# Minibinder variants against a TlpA family reductase

The target is a TlpA family protein disulfide reductase from Acidobacteriaceae.

Target sequence: MTAPAPYYRYVGPWKFKTLFVTSALGLAMLGSGCDRGSHPQEIGKPAPDFTVTDNTSSIHLGAYRGKVVIVNFWWSHCPPCIEELPSLEAFHHEHPEYPILAVNIDEEEHDYRQFVKAHGMDFQTVWDPKESAATKFEVTGWPETFVVDRNGYIRRRFIGATDWTDPEILRYLKTLG

Starting binder sequence: MKRKVLFVARYYGFPVEEYGEDNLDTPENRREFWRRFRDYVLENHPEAYEHVREVMRHYLGPE

Structure prediction before any mutation:
Amino acid sequence: MTAPAPYYRYVGPWKFKTLFVTSALGLAMLGSGCDRGSHPQEIGKPAPDFTVTDNTSSIHLGAYRGKVVIVNFWWSHCPPCIEELPSLEAFHHEHPEYPILAVNIDEEEHDYRQFVKAHGMDFQTVWDPKESAATKFEVTGWPETFVVDRNGYIRRRFIGATDWTDPEILRYLKTLG
Amino acid sequence: MKRKVLFVARYYGFPVEEYGEDNLDTPENRREFWRRFRDYVLENHPEAYEHVREVMRHYLGPE
Repeated sequence: MTAPAPYYRYVGPWKFKTLFVTSALGLAMLGSGCDRGSHPQEIGKPAPDFTVTDNTSSIHLGAYRGKVVIVNFWWSHCPPCIEELPSLEAFHHEHPEYPILAVNIDEEEHDYRQFVKAHGMDFQTVWDPKESAATKFEVTGWPETFVVDRNGYIRRRFIGATDWTDPEILRYLKTLG
Repeated sequence: MKRKVLFVARYYGFPVEEYGEDNLDTPENRREFWRRFRDYVLENHPEAYEHVREVMRHYLGPE
């Protein structure tokens, strides 16, 4: 009986994502409205410095002291990375005072460059196939994004697709100066 | 390649501990993994099938 009804009623990744988000929402509700160090291992620590250079771009995190920066780790076939990209682009265009430093970990340069071109990505991004920066940041999932304050300290970490047009994010970033 | 394939499978809820512990370094193991993951997606996430198929074709080869 290849029937029938039960598994045809399950929707695709959106319903799975909704269930996953509900679990994360429960944890987020416990911490929403204030940053109480729900991830003490990463929050409050100095961000590891890095310099990643490819044939067209270079990112040196330490050169951004004095600014609140957003360090983003991604790859071109990562489903939640793709999901968050429109809001990340919107944030970049609306709030250039918070530089986005994106670090790509595709193994093949063609995958990275074709994706950047096809999606018109215009915030700063660099190809890091050795994962030199991701290893230093101990990245465990994707997308993984770190908010680094003006003094170089990690203040918040986002794992998974984020809606960067959420006004709570901007409100938080303003508290960091 | 292996981490990214397993990440996509986990993202959709596939029980990679039961199947993805197989070595993905051989064509035979990659085909068997895709067959199992494909059947899972068709059963549990049919709307995602075309996207998942494209991604797995990229990392595992044509199947």

Every structure and effect described here comes from computational prediction, and none has been measured.

## Peripheral positions and binder Lys4

Variant 1, p.Asn23Pro/p.Asn29Leu in the binder, is expected to leave affinity for the target about the same. Position 23 lies in a loop and position 29 in helix 2, and neither steadily contacts the target before or after. The binder settles slightly differently, and the starting design remains the current lead.

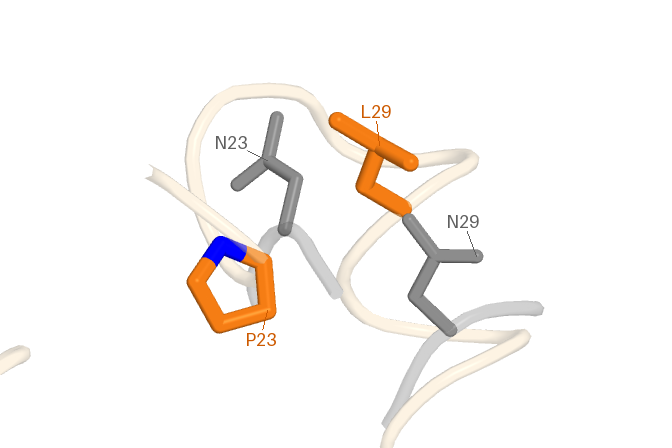
Close-up of p.Asn23Pro/p.Asn29Leu, with old side chains gray and new ones orange; target residues, blue in these close-ups, are too distant to appear. Here and below, any dashes link polar atoms that lie close in one sampled model; the text follows the consensus of the predictions, so the two can differ.

After p.Lys4Met/p.Ala48Asp/p.His58Lys/p.Pro62Asp, the binder is predicted to bind more loosely. Lys4, in helix 1, packs against target Trp75 and Ile105, hydrogen-bonds to the Ile105 backbone and forms a salt bridge with Glu107. Methionine keeps only the packing. In helix 3, Lys58 stays against target His77 and replaces histidine's hydrogen bond to target Asp111 with a salt bridge. Positions 48 and 62 make no steady contact. Losing the charged tip of Lys4 is a plausible cause, though it is not isolated.

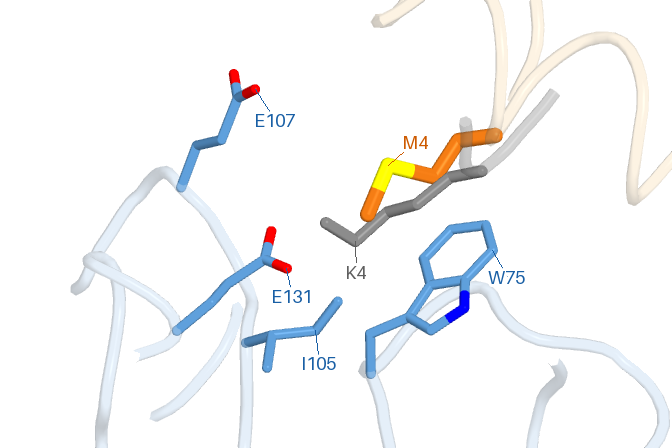
The p.Lys4Met site with target Trp75, Ile105, Glu107 and Glu131.

For p.Leu42Phe/p.Glu47Ile, predicted binding is level with the current lead. Position 42, in helix 2, has no steady contact with either side chain. Glu47, in helix 3, only grazes target Tyr10, and isoleucine gives up that touch at no apparent cost.

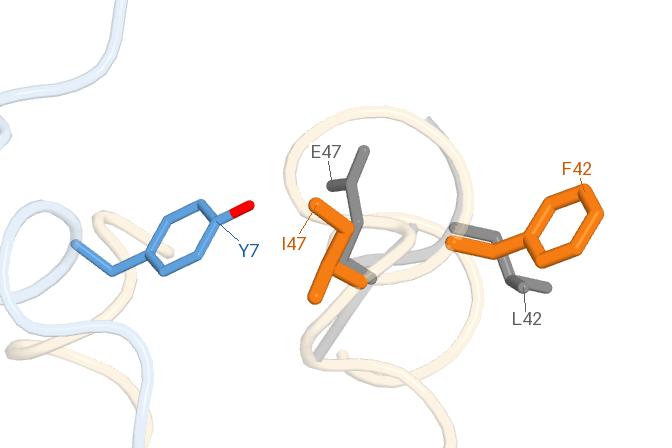
The p.Leu42Phe/p.Glu47Ile sites with target Tyr7, the old binder laid onto the new pose.

Introducing p.Pro46Thr leaves modelled affinity essentially unchanged. Neither residue engages the target from this helix 3 position, so exchanging a rigid ring for a small polar side chain removes no contact.

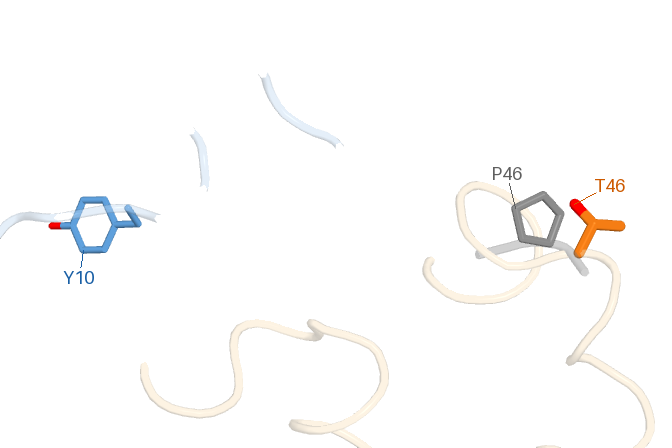
The p.Pro46Thr site with target Tyr10.

The pair p.Lys4Arg/p.Ala48Val is expected to leave affinity intact. Arg4 keeps the packing on target Trp75, the hydrogen bond to the Ile105 backbone and the salt bridge to Glu107. It packs against Glu107 in place of Ile105 and also pairs with target Glu131. Position 48 remains out of contact. A long cationic side chain seems to suit this acidic patch, but the added salt bridge brings no evident gain, and the lead keeps Lys4.

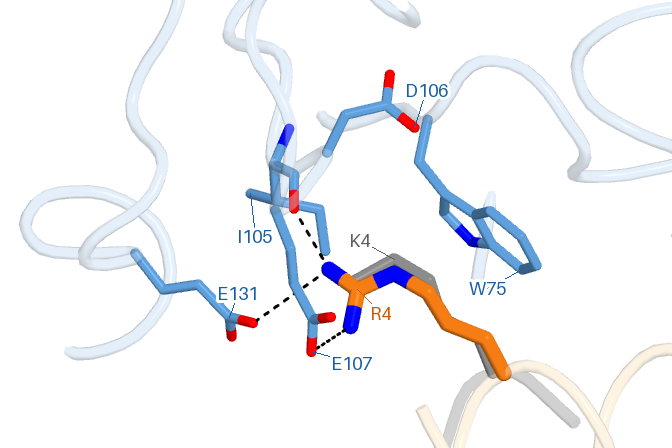
The p.Lys4Arg site with target Trp75, Ile105, Asp106, Glu107 and Glu131.

## The start of binder helix 3

After p.Pro46Asn, the binder is predicted to bind as before. Asparagine, like proline and threonine, finds no steady partner on the target, which suggests that the interface asks little of this position. The starting design is still the lead.

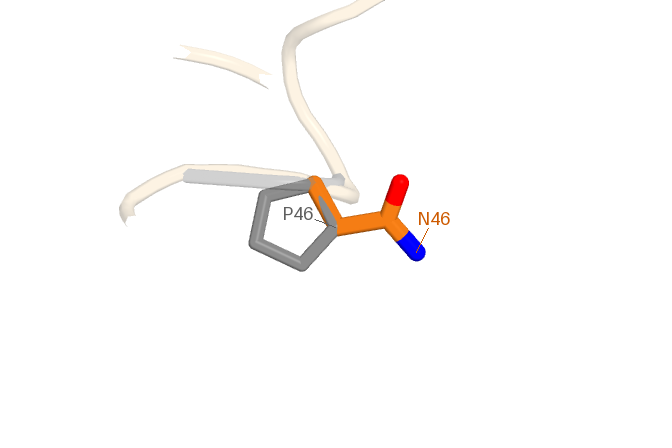
The p.Pro46Asn site, the old binder laid onto the new pose, with no target residue in range.

With p.Ala48Asp alone, predicted binding improves, and this variant becomes the current lead. Neither alanine nor aspartate steadily contacts the target, so local contacts do not explain the gain. An acidic residue near a helix's amino end can stabilize it, and the pose does shift, but that link is speculative. The same mutation is part of variant 2, which is predicted to be weaker, a reminder that a combined result can hide a useful change.

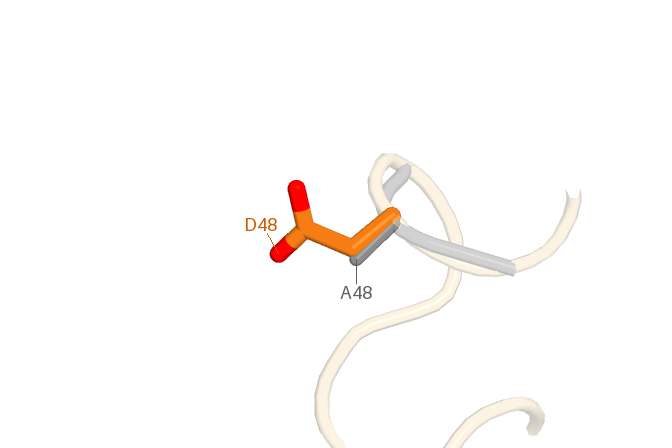
The p.Ala48Asp site, the old binder laid onto the new pose, with no target residue in range.

## Binder helix 1 and positions away from the target

Introducing p.Arg3Lys/p.Lys4Gln/p.Tyr11Lys/p.Phe14Tyr sharply decreases predicted affinity, and no reliable bound arrangement emerges. In the lead, Arg3 pairs with target Glu131 and rests on Trp142, while Lys4 pairs with target Glu107. Tyr11 covers target Pro79 and Pro80 and hydrogen-bonds to Glu83, and the loop residue Phe14 has no steady contact. The variant removes both the charge at position 4 and an aromatic ring well suited to proline packing. Either could matter, but their shares cannot be separated.

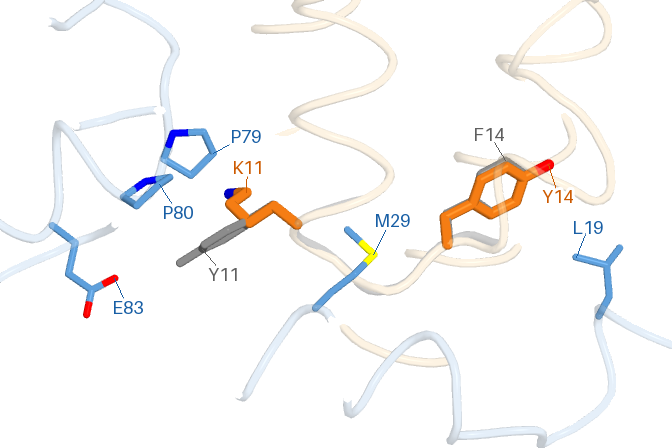
The p.Tyr11Lys/p.Phe14Tyr sites, laid onto the earlier pose, with target Leu19, Met29, Pro79, Pro80 and Glu83.

The mutation p.Asn29Asp is expected to have little effect on affinity. This helix 2 position makes no steady contact as asparagine or aspartate, so the added charge has no direct partner on the target. The lead retains Asn29.

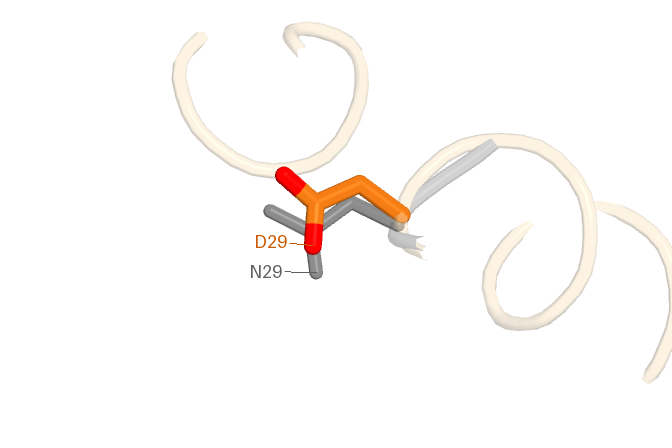
The p.Asn29Asp site, the old binder laid onto the new pose, with no target residue in range.

After p.Lys4Tyr/p.Glu18Phe/p.Glu32Asn/p.His58Lys, the binder is predicted to bind far more loosely, and its placement becomes uncertain. Glu18, in a loop, and Glu32, in helix 2, have no steady contacts in the lead. Tyrosine cannot reproduce the salt bridge from Lys4 to target Glu107, and the His58 ring that lies against target His77 is also replaced. Every variant so far with an uncharged position 4 fares worse, which suggests that the charge matters, although each carries other mutations.

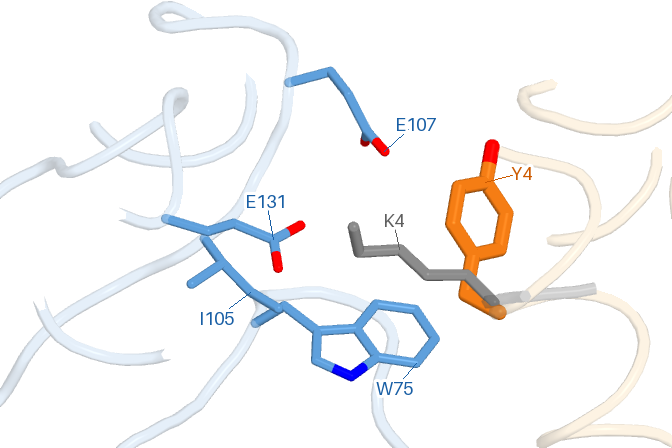
The p.Lys4Tyr site, laid onto the earlier pose, with target Trp75, Ile105, Glu107 and Glu131.

For p.Glu47Ser, predicted binding matches the current lead. Glu47 has no steady target contact in this background, and serine makes none. Together with the earlier isoleucine, this suggests a tolerant position, and the glutamate stays.

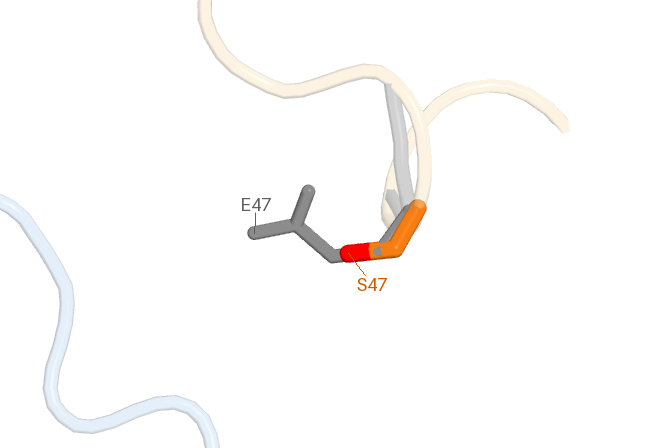
The p.Glu47Ser site, the old binder laid onto the new pose, with no target residue in range.

Introducing p.Val8Leu/p.Phe33Met greatly decreases modelled affinity. Val8, in helix 1, sits on target Pro79, and the longer leucine also reaches Trp75. The pose moves, with binder Lys4 gaining packing on target Trp142 and binder Tyr11 losing its hydrogen bond to target Glu83. Extra bulk may displace helix 1 despite the added contact. Position 33, in helix 2, contacts the target in neither form, but an effect on the binder's own fold cannot be excluded.

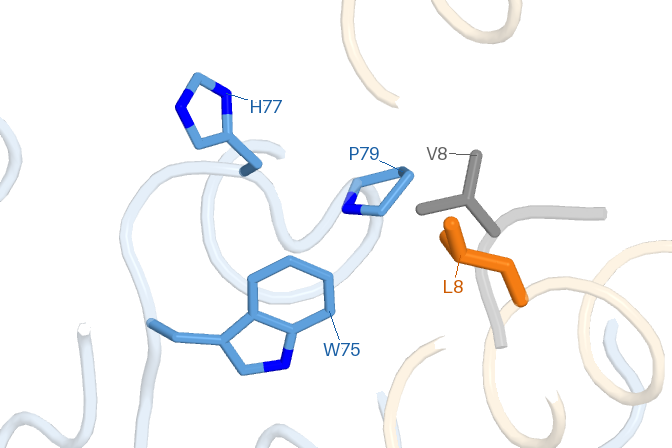
The p.Val8Leu site with target Trp75, His77 and Pro79.

## Binder helix 3 and the surface around target His77

The combination p.Tyr19Leu/p.Asn23Leu/p.Val55Ile/p.Arg57Asn is expected to raise affinity, and it becomes the current lead, with Asp48 retained. Only position 55, in helix 3, steadily touches the target, packing on His77 as either valine or isoleucine. Loop positions 19 and 23 and helix position 57 stay out of contact. The additional methyl group may fill the space beside His77 better, but the contact partner is unchanged and no single mutation can take the credit.

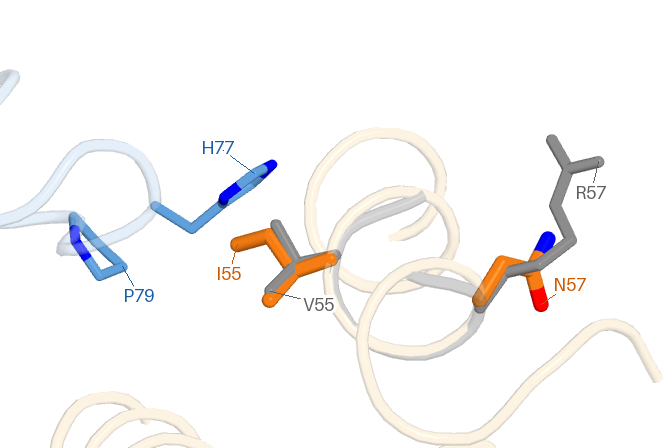
The p.Val55Ile/p.Arg57Asn sites with target His77 and Pro79, the old binder laid onto the new pose.

After p.Met1Phe/p.Arg3Thr/p.Tyr12Phe/p.Tyr59Arg, the binder is expected to bind much more loosely. Position 1 skims target Glu107 either way. Thr3 keeps the packing on target Trp142 but loses the salt bridge to Glu131, and Phe12 loses tyrosine's light touch on target Tyr7 and Pro79. Tyr59, in helix 3, packs on target Trp75 and His77, whereas arginine keeps Trp75, leaves His77 and pairs with Glu107.

As the pose shifts, binder Lys4 picks up target Glu131 and Trp142. However, binder Phe7 comes off target Trp75, Val8 off Pro79, and Tyr11 loses its hydrogen bond to Glu83. The new salt bridges apparently cannot compensate for the disrupted packing.

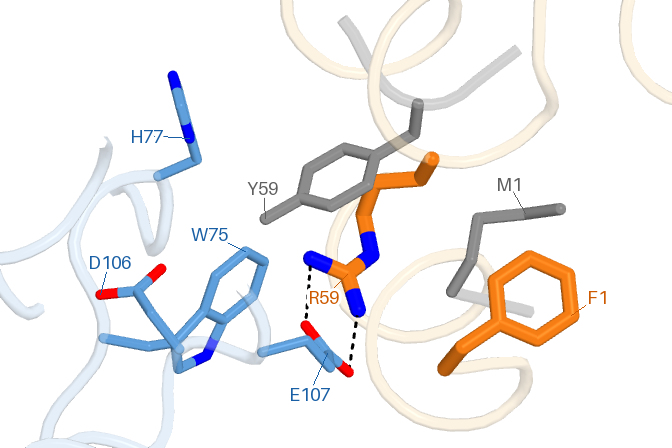
The p.Met1Phe/p.Tyr59Arg sites with target Trp75, His77, Asp106 and Glu107.

With p.Trp34Arg/p.His51Leu, predicted binding improves on the current lead, and both mutations are carried forward. Position 34, in helix 2, has no steady contact before or after. In helix 3, His51 brushes target Ile82, while leucine brushes Pro79. The clearer change is elsewhere, as binder Tyr12 and Ile55 now both pack on target Pro79. The gain may come from closer nonpolar enclosure of that proline, though which mutation brings it about is unresolved.

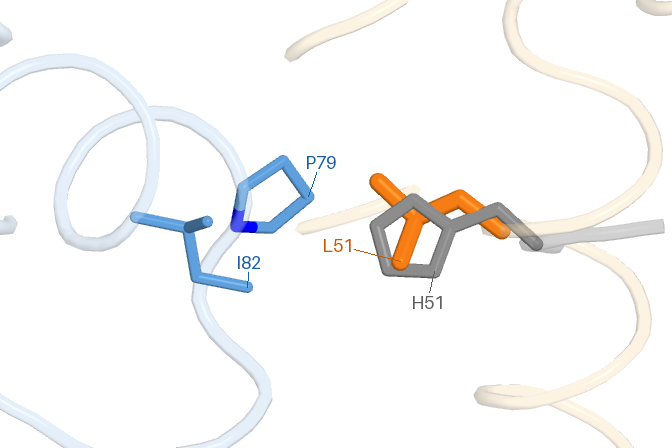
The p.His51Leu site with target Pro79 and Ile82.

## Around target Pro79 and Trp75

Introducing p.Tyr12His greatly decreases predicted affinity and leaves the binder without a dependable pose. In the lead, this helix 1 tyrosine packs on target Pro79. Histidine is smaller and more polar, so it probably covers the proline less well. Because the mutation stands alone, it is direct evidence that the prediction depends on position 12.

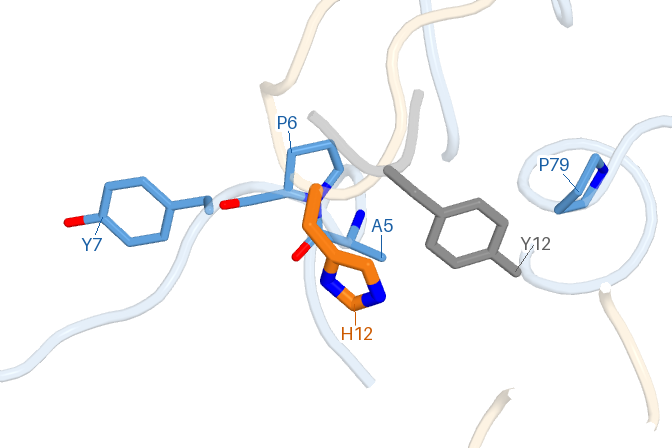
The p.Tyr12His site, laid onto the earlier pose, with target Ala5, Pro6, Tyr7 and Pro79.

The combination p.Met1Leu/p.Phe7Gln/p.Leu51Arg/p.Ile55Phe is expected to lower affinity substantially. Phe7, in helix 1, nestles among target Trp75, Pro80 and Trp142. Glutamine hydrogen-bonds to Trp75 and the Trp142 backbone but packs only on Trp142. Arg51 loses leucine's touch on target Pro79, and Phe55 trades Pro79 for Trp75 while keeping His77.

Leu1 gains a backbone hydrogen bond to target Glu107, binder Val8 reaches target Trp75, and binder Tyr59 hydrogen-bonds to target His77. These additions seem a poor exchange for the nonpolar cover lost over the prolines, although no mutation is isolated.

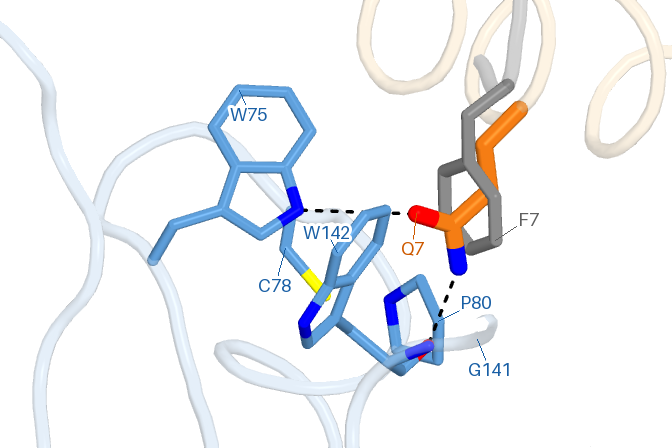
The p.Phe7Gln site with target Trp75, Cys78, Pro80, Gly141 and Trp142.

After p.Val8Phe/p.Ile55Val, the binder is predicted to bind more loosely. Phe8 still packs on target Pro79, but Val55 retains only His77 and no longer reaches the proline. Binder Tyr59 gains a hydrogen bond to target His77, while Tyr11 loses its bond to target Glu83 and Tyr12 lifts off Pro79. Both enlargements of position 8 coincide with losing the Glu83 bond, which suggests crowding, though the shorter residue at 55 may also contribute.

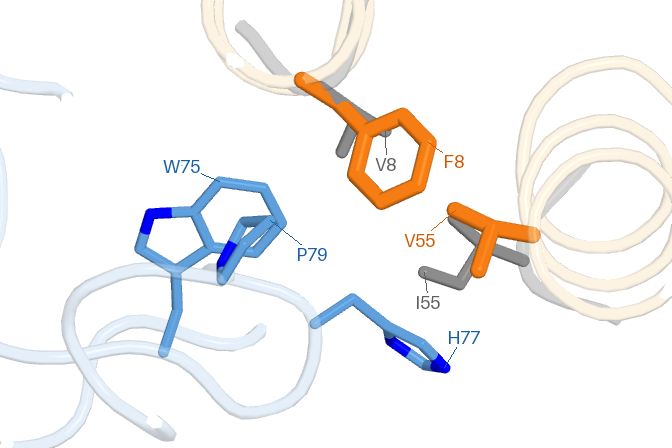
The p.Val8Phe/p.Ile55Val sites with target Trp75, His77 and Pro79.

## What the target favors

The best design overall is the lead established by p.Trp34Arg/p.His51Leu. It carries p.Tyr19Leu/p.Asn23Leu/p.Trp34Arg/p.Ala48Asp/p.His51Leu/p.Val55Ile/p.Arg57Asn, has a confidently modelled interface and is predicted to bind far better than the starting design.

Final binder sequence: MKRKVLFVARYYGFPVEELGEDLLDTPENRREFRRRFRDYVLENHPEDYELVREIMNHYLGPE

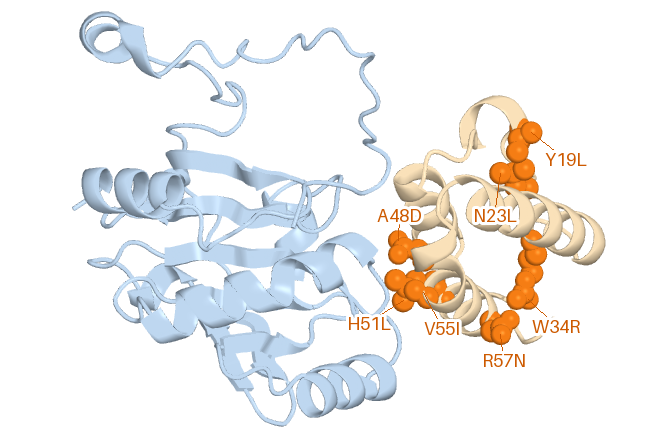
The final complex, target pale blue and binder pale orange, with side chains that differ from the start shown as orange spheres.

The predictions favor a binder that encloses target Pro79 and Pro80 and packs against Trp75, His77 and Trp142. On helix 1, that means aromatic Phe7, compact Val8 and tyrosines at 11 and 12. Tyr11 also hydrogen-bonds to target Glu83 and, in the final design, to the Ala5 backbone. On helix 3, Ile55 spans target His77 and Pro79, Tyr59 covers Trp75 and His77, and His58 lies against His77 while hydrogen-bonding to Asp111.

At the acidic edge, the models favor binder Arg3 for target Glu131 and lysine or arginine at position 4 for target Glu107. Asp48 is worth keeping even without a contact to explain it, while positions 29, 46 and 47 appear tolerant.

The predictions argue against histidine at position 12 and, less directly because the mutations come in groups, against an uncharged position 4, extra bulk at 8, and polar replacements for the rings at 7, 11 and 59. Added hydrogen bonds and salt bridges are not favored when they come at the expense of packing around target Pro79.